The target is a ribose-phosphate pyrophosphokinase-like domain-containing protein from Actinomycetes, possibly a single domain of it: MITLQINGVPVRLNWTTFPDTARGASISGALPTNPVDATIFARPDFKKGVNEMLFDIGMVVNILRNINNRIYIKLLMPYIPYARQDRNMVGHDAFTLKVFAAMLNSYNLDSVVVVDPHSDVSTGLINNVKIITQADVIGTNPIAEVL
The binder is a 94-residue minibinder, and this is its starting sequence: HHNDGEVLKKLVFEADDLKVVVEKYKKYLYAEITYKDENGNEKTISDTFSRKDKNAAAKAINFIFKFAEKNDDRDEDFLQDVLLALIGVYEFFQ

Modelled complex:
Amino acid sequence: MITLQINGVPVRLNWTTFPDTARGASISGALPTNPVDATIFARPDFKKGVNEMLFDIGMVVNILRNINNRIYIKLLMPYIPYARQDRNMVGHDAFTLKVFAAMLNSYNLDSVVVVDPHSDVSTGLINNVKIITQADVIGTNPIAEVL
Amino acid sequence: HHNDGEVLKKLVFEADDLKVVVEKYKKYLYAEITYKDENGNEKTISDTFSRKDKNAAAKAINFIFKFAEKNDDRDEDFLQDVLLALIGVYEFFQ
């Protein structure tokens, strides 16, 4: 699931899946005047996993940079995908978190905001990342426990 | 409480199962949550917070957080949408 705001205004995304399973994205309707800020809300869903979400974010970034090549882009995710892939790697196993982070970093996002329930490794791998912690949310009920 | 009526800043998070709106006015903050309950019925809750209160932003964030706690037994997609909304509201006040 991906939703978009431009200048604090919700903008409708249209998604297409072609017969070869390739995907397309577009914005429908009028844009706000003078687009300068964008916020992408992204989470995986049951049918579209983390990898498809990552590519879909890239398509949204492409649209946004074509509208304004200097647009400020913030990405919000409820967690960092592959965070468990930073541990217990043995033999010839892939370091999947590093692969995910490298692809995400290629989008040149100005800010990435996540909740980190268990890991600090992603802060070293993802550019411009901000981790929201329990102390940031004014209570004894950590956000991470809701997941 | 609502004598100026002008929205200075607005956040809207909208997903199929959840909509969260936060609005900043001259004298108060407004927060609204619209969601589908487990029976598929649409519900709306809201609150206002005086900007004379130095903790108004924290209270608005806590309004969303208390909703998350009350609904912590919902399906994973709903919980992730609530968490996305909470992150959005937190960032709105930065």

Everything below about structure and binding is computed: the affinity labels come from scoring predicted complexes, not from measurements.

The starting design meets the target with strand 1 and helix 2. On the strand, V12 makes a backbone hydrogen bond to target Q5 and touches P10, while F13 rests on M1 and F41. On the helix, L84 and I87 cover a greasy patch that includes F41, L76, M77, P78, V113 and V115. Basic target residues border this patch: binder D77 and D81 form salt bridges with R43, and E91 does so with K74 and K130. Near the helix's end, Y90 lies against I132 and D136.

**K10R/F13L**

The K10R/F13L variant's predicted affinity for the target decreases sharply. Both residues are on strand 1. In the parent, K10 only grazes target G8, whereas F13 lies against M1 and F41. The variant's interface is not modelled reliably, so its new contacts cannot be read. Losing the aromatic ring at 13 may matter, but the pair does not separate the two substitutions. The parent stays.

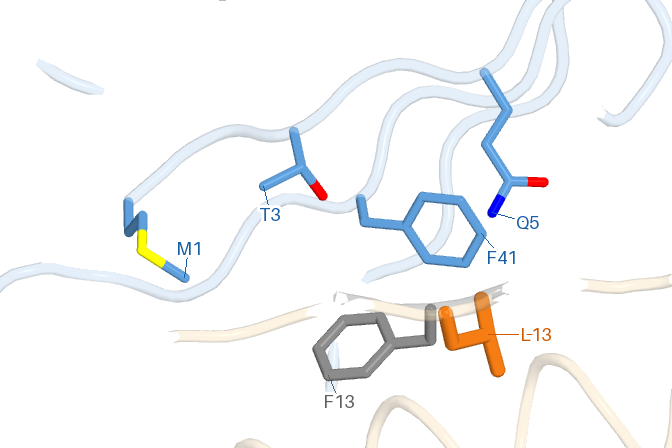
Close-up of F13L, with the old side chain gray, the new one orange and the target's M1, T3, Q5 and F41 blue. Each close-up shows one of several predicted models, with close polar atoms joined by dashes; the text goes by what most predictions agree on, which may be fewer bonds.

**F93L**

F93L has little consequence for complex formation with the target: no real difference is predicted. Position 93, at the end of helix 2, has no steady target contact as either phenylalanine or leucine, which probably explains the result. Binder I61 gains a contact with V137, without a visible benefit. F93 is kept.

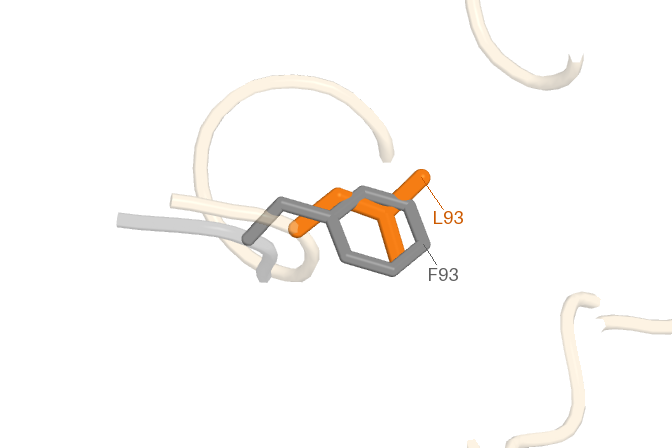
Close-up of F93L, where no target residue is near enough to be drawn.

**I61L/F65V**

Against the parent, the I61L/F65V variant wins on predicted affinity. Both positions are on helix 1, at the edge of the site. I61 makes only slight contact with V137, and L61 settles against it more firmly. F65 grazes V137 and N141, while the smaller V65 reaches I138. Better nonpolar contact is a plausible reason, though the two effects cannot be separated. Both substitutions carry forward.

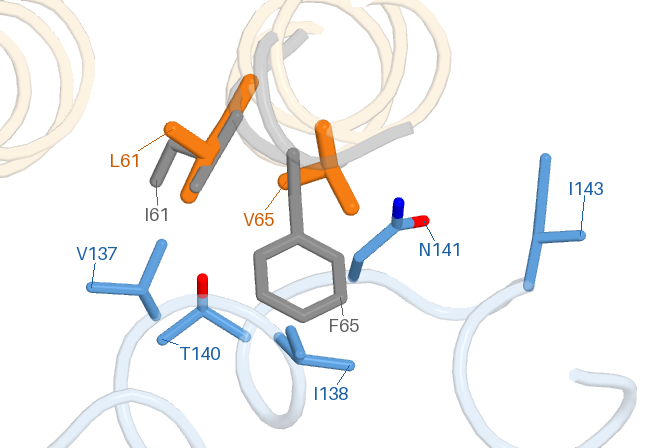
Close-up of I61L and F65V beside the target's V137, I138, T140, N141 and I143.

**L11F/Q80L/I87M**

Where L11F/Q80L/I87M is made, this binder's predicted affinity climbs. On strand 1, F11 gains firm contact with target F41, which L11 only brushed. On helix 2, L80 keeps Q80's contact with R43 and adds P78 and Y79. M87 gives up I132 but adds M77, P78 and V114 to the contacts I87 had with L76, V113 and V115. F13 loses M1, and D77 gains a backbone hydrogen bond to R43. The broader nonpolar contact probably helps, but no single substitution can take the credit. All three join the parent.

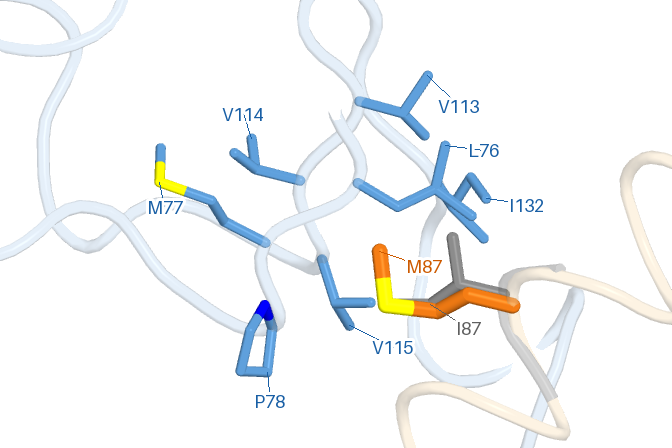
Close-up of I87M beside the target's L76, M77, P78, V113, V114, V115 and I132.

**V65D/L83D/G88K**

Swapping in V65D/L83D/G88K is predicted to leave the binder a much weaker binder of the target. In the parent, V65 on helix 1 touches N141, and L83 on helix 2 touches P78, I138 and L147. G88, also on helix 2, comes only marginally near F41 and L76. The variant has no dependable pose. Three charged side chains arriving at or near a largely nonpolar surface are a likely problem, although their shares are unknown. None is kept.

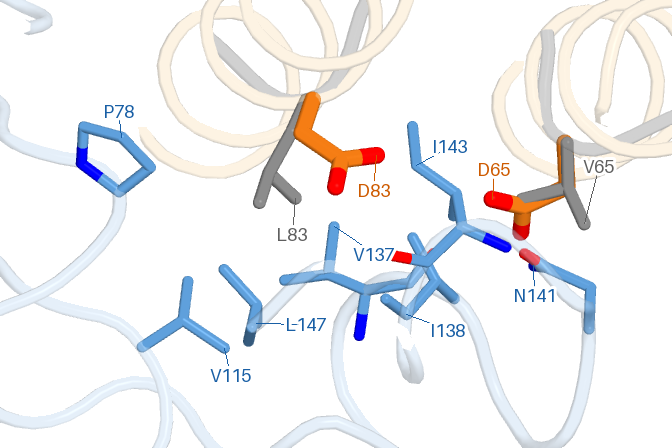
Close-up of V65D and L83D, laid onto the parent's pose, beside the target's P78, V115, V137, I138, N141, I143 and L147.

**F13P**

Following F13P, the complex with the target is predicted to be far less stable. This strand 1 substitution is made alone, so the loss belongs to it. P13 still touches F41, as F13 did, but elsewhere D77 loses its backbone hydrogen bond to R43 and L84 loses F41. Proline is smaller and has no aromatic ring, so it probably fills this spot poorly. F13 remains.

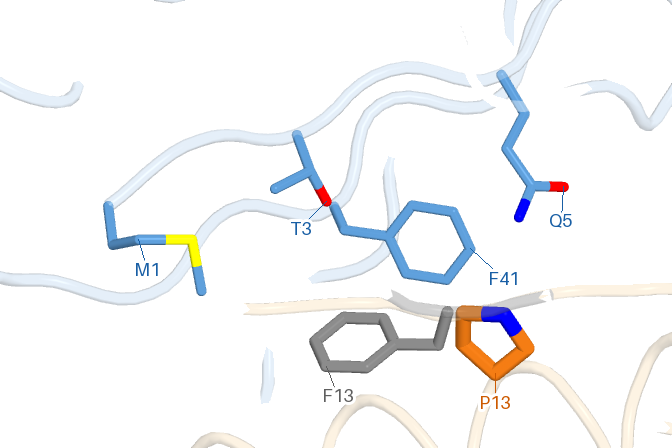
Close-up of F13P beside the target's M1, T3, Q5 and F41.

**L84W/M87G/Y90H**

The L84W/M87G/Y90H variant's predicted affinity for the target decreases greatly. All three positions are on helix 2. L84 spans F41, A42, R43, L76, M77 and P78; M87 covers the patch from L76 to V115; Y90 lies against I132, D136 and V137. The new interface is too uncertain to interpret. Glycine has no side chain to replace methionine's contacts, which may contribute, but tryptophan and histidine could also be to blame. The parent is unchanged.

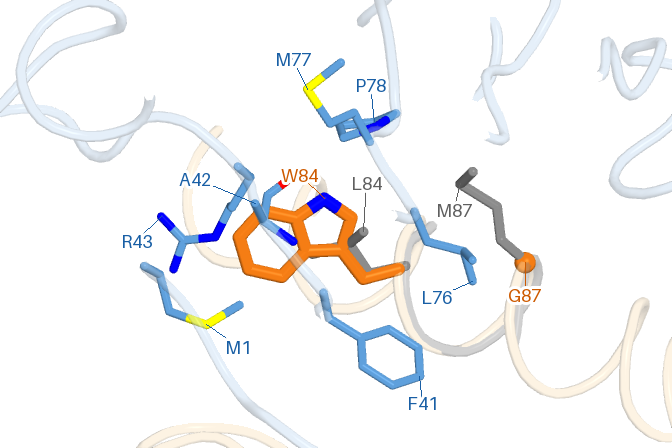
Close-up of L84W and M87G, laid onto the parent's pose, beside the target's M1, F41, A42, R43, L76, M77 and P78.

**E14N/A15M/Y90K**

E14N/A15M/Y90K has a marked consequence for complex formation with the target: a large predicted loss. On strand 1, position 14 stays at the fringe near T3, while M15 touches M1, I2, T3, F41 and R43, where A15 only grazed M1. On helix 2, K90 hydrogen-bonds to the backbone of D136 but gives up Y90's contacts with I132 and V137. F11 also loses F41, and M87 loses P78 and V114. The larger M15 may crowd its neighbors, yet the combination leaves the cause open. None of the three is adopted.

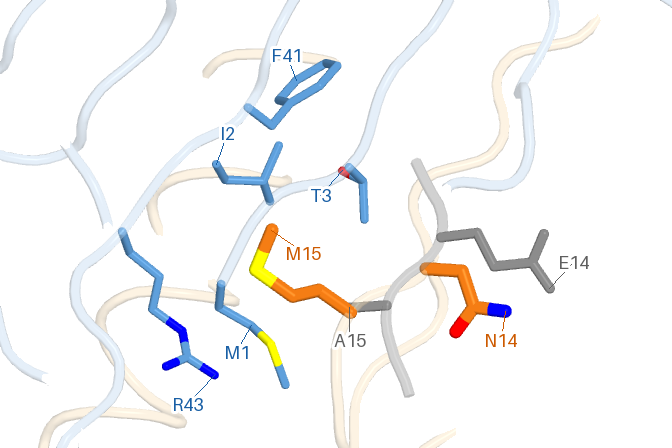
Close-up of E14N and A15M beside the target's M1, I2, T3, F41 and R43.

**L61Y/L79A/L84Y**

Against the parent, the L61Y/L79A/L84Y variant loses heavily on predicted affinity. L61, on helix 1, is only marginally in contact with D136. On helix 2, L79 touches I143 and V146, and L84 sits in the central patch around F41, L76 and P78. The variant's contacts cannot be trusted. Alanine is too small to replace leucine's reach at 79, and tyrosine brings a polar group to 84; either could hurt. All three leucines stay.

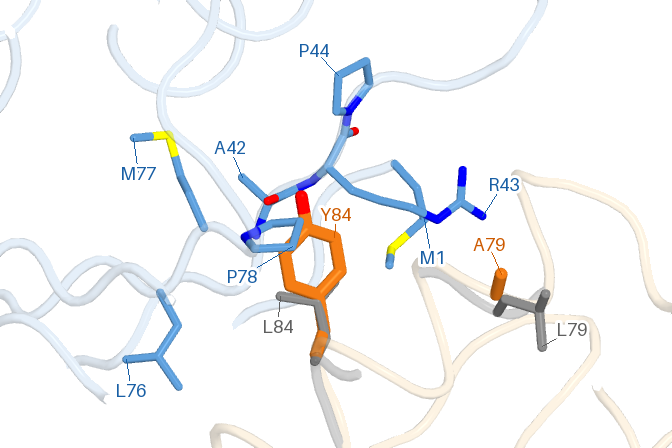
Close-up of L79A and L84Y, laid onto the parent's pose, beside the target's M1, A42, R43, P44, L76, M77 and P78.

**D77I/L84I/E91W**

Where D77I/L84I/E91W is made, this binder's predicted affinity slips a long way. On helix 2, D77 has a salt bridge and a backbone hydrogen bond to R43, and E91 has salt bridges with K74 and K130. L84 fills the nonpolar center between them. No reliable pose replaces these contacts. Isoleucine and tryptophan cannot supply the lost negative charges, a likely though unisolated reason. The parent's residues remain.

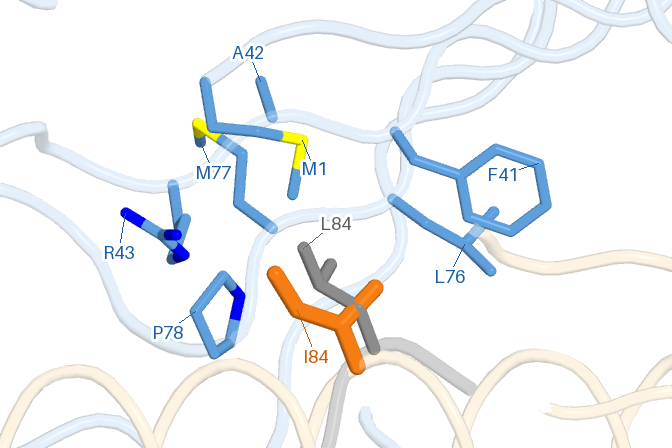
Close-up of L84I beside the target's M1, F41, A42, R43, L76, M77 and P78.

**D77E**

Swapping in D77E is predicted to leave the binder a stronger binder of the target. This helix 2 substitution stands alone. E77 keeps the salt bridge with R43, loses the backbone hydrogen bond to it, and gains contact with F46 plus a side-chain hydrogen bond to F46's backbone. It also comes near D45, whose like charge is unfavorable. E76 and L80 now touch F46 too, while N62 gains a hydrogen bond to N141. The longer acidic side chain probably reaches more of the loop without giving up its charge. E77 enters the parent.

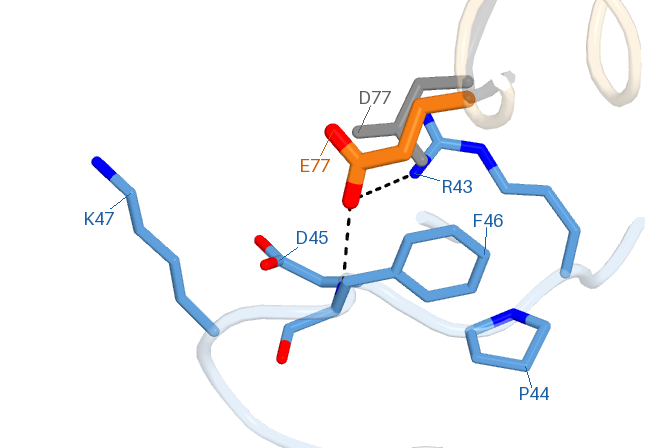
Close-up of D77E beside the target's R43, P44, D45, F46 and K47.

**E69D**

Following E69D, the complex with the target is predicted to be about equally stable. E69 is on helix 1, at the margin of the interface, where it just reaches E145. The shorter D69 has no steady target contact. So little contact existed before that its loss probably costs little. E69 is retained.

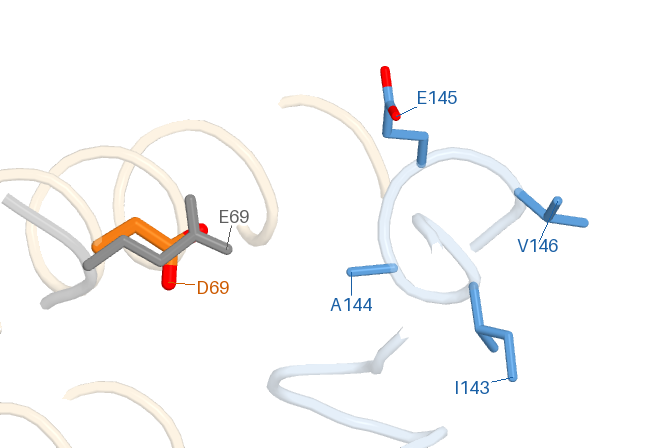
Close-up of E69D beside the target's I143, A144, E145 and V146.

**N62T**

The N62T variant's affinity for the target is predicted to be essentially maintained. N62, on helix 1, hydrogen-bonds to N141; T62 gives that up and touches V146 instead. E91 also gains contact with V113. These changes may offset one another, and the N141 hydrogen bond does not look essential. N62 stays in the parent.

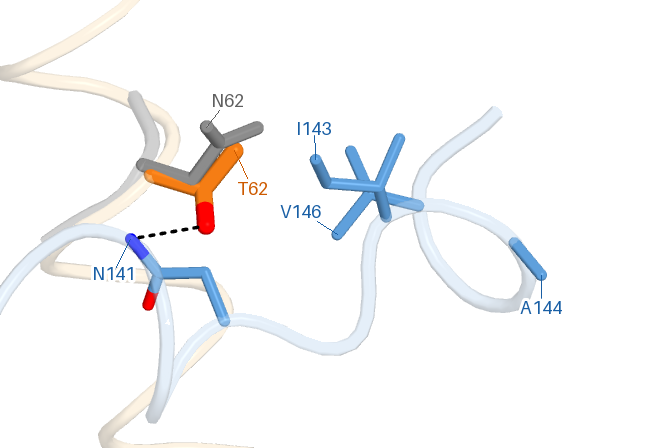
Close-up of N62T beside the target's N141, I143, A144 and V146.

**E14H**

E14H has little consequence for complex formation with the target: no clear difference is predicted. On strand 1, both E14 and H14 come only marginally near T3. With so slight a contact, losing the negative charge appears to matter little. E14 is kept.

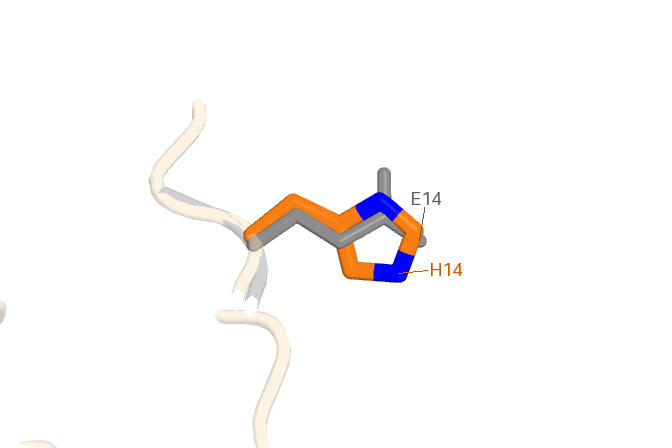
Close-up of E14H, where no target residue is near enough to be drawn.

**A15S/E77N/L84M**

Against the parent, the A15S/E77N/L84M variant loses by a wide margin on predicted affinity. On strand 1, S15 has a weaker hold on M1 than A15. On helix 2, N77 keeps hydrogen bonds to R43 and to F46's backbone but loses the salt bridge and the contact with F46's side chain. M84 loses L76, and M87 loses M77 and I132. Asparagine's lack of charge is a plausible weakness beside R43, but the three effects are not separated. The parent stands.

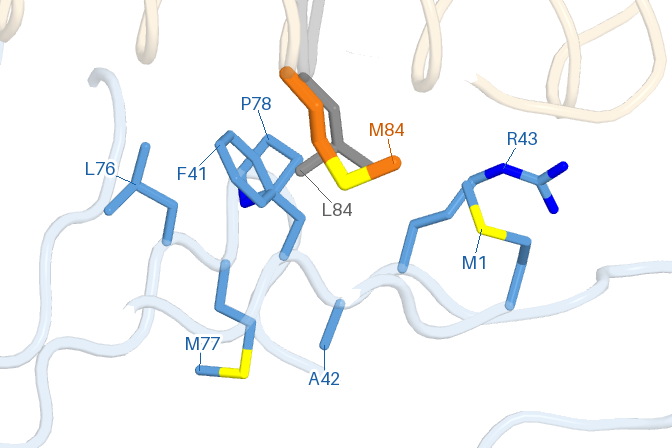
Close-up of L84M beside the target's M1, F41, A42, R43, L76, M77 and P78.

**N62D/L80K**

Where N62D/L80K is made, this binder's predicted affinity slips severely. On helix 1, D62 loses the hydrogen bond to N141. On helix 2, L80 touches R43, F46, P78 and Y79, but K80 keeps only P78. Since N62T also loses that hydrogen bond at little cost, L80K is the stronger suspect: it puts a positive charge near R43. D62's own charge could still contribute. Neither substitution is kept.

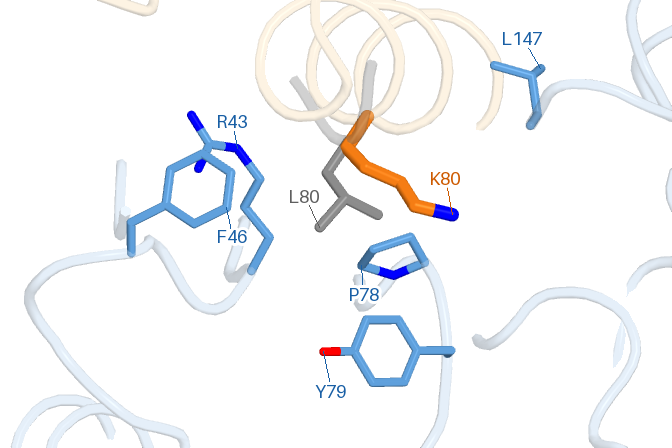
Close-up of L80K beside the target's R43, F46, P78, Y79 and L147.

**E14N/M87F**

Swapping in E14N/M87F is predicted to leave the binder a far weaker binder of the target. E14 is at the fringe of strand 1, near T3. M87, on helix 2, touches L76, M77, P78, V113, V114, V115 and I132. The variant's pose is unreliable. Suspicion falls on M87F, because a rigid aromatic ring may not fit where methionine does, but the pair does not prove it. Both parent residues stay.

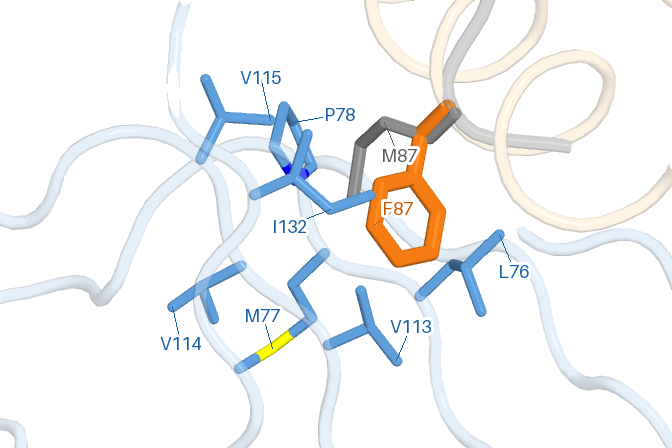
Close-up of M87F, laid onto the parent's pose, beside the target's L76, M77, P78, V113, V114, V115 and I132.

**E14V**

Following E14V, the complex with the target is predicted to be about equally stable. V14, like E14 on strand 1, barely reaches T3. Exchanging a charged side chain for a nonpolar one makes little difference here, probably because the position is so peripheral. E14 remains.

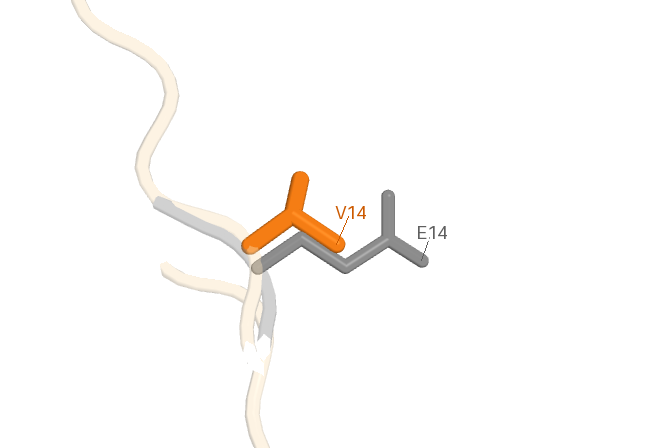
Close-up of E14V, where no target residue is near enough to be drawn.

**The design and what the target wants**

The best design is the parent carrying L11F, I61L, F65V, D77E, Q80L and I87M, predicted to bind far better than the start: HHNDGEVLKKFVFEADDLKVVVEKYKKYLYAEITYKDENGNEKTISDTFSRKDKNAAAKALNFIVKFAEKNDDRDEEFLLDVLLALMGVYEFFQ

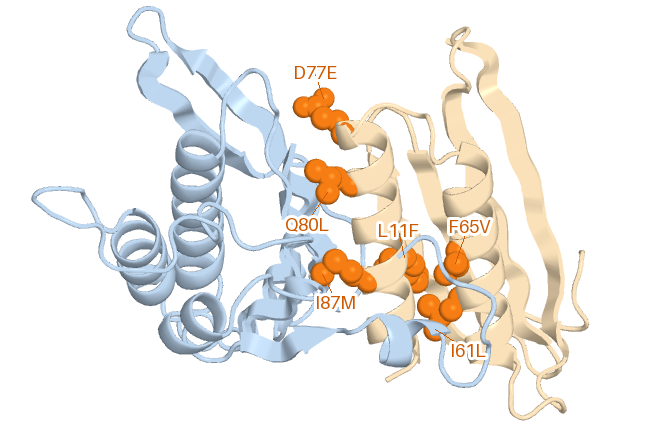
The whole final complex, with the target pale blue, the binder pale orange and the side chains that differ from the start shown as orange spheres.

The predictions favor a binder that covers the target's nonpolar patch and answers its basic rim. Helix 2 carries most of this. L84 and M87 fill the center, around F41, L76, P78 and V113 to V115. Every variant that changes L84, or that replaces M87, is predicted to be far worse, though always alongside other substitutions. L80 suits the stretch from R43 to Y79, and lysine there is suspect.

Opposite R43, an acidic side chain is favored at 77, with glutamate predicted better than aspartate in a direct comparison. E91 answers K74 and K130, and Y90 covers I132 and V137; the variants that alter them do poorly, but never in isolation. On strand 1, F13 is the clearest requirement, since proline alone is predicted to be very costly. F11 adds contact with F41 within a favorable combination.

The margins are more forgiving. Position 14 accepts histidine or valine, 62 accepts threonine, 69 accepts aspartate and 93 accepts leucine, all with little predicted change. What the predictions advise against is removing F13's ring and, with less certainty, placing new charges against the nonpolar patch, taking acidic groups away from the basic rim, or reshaping the center at 84 and 87.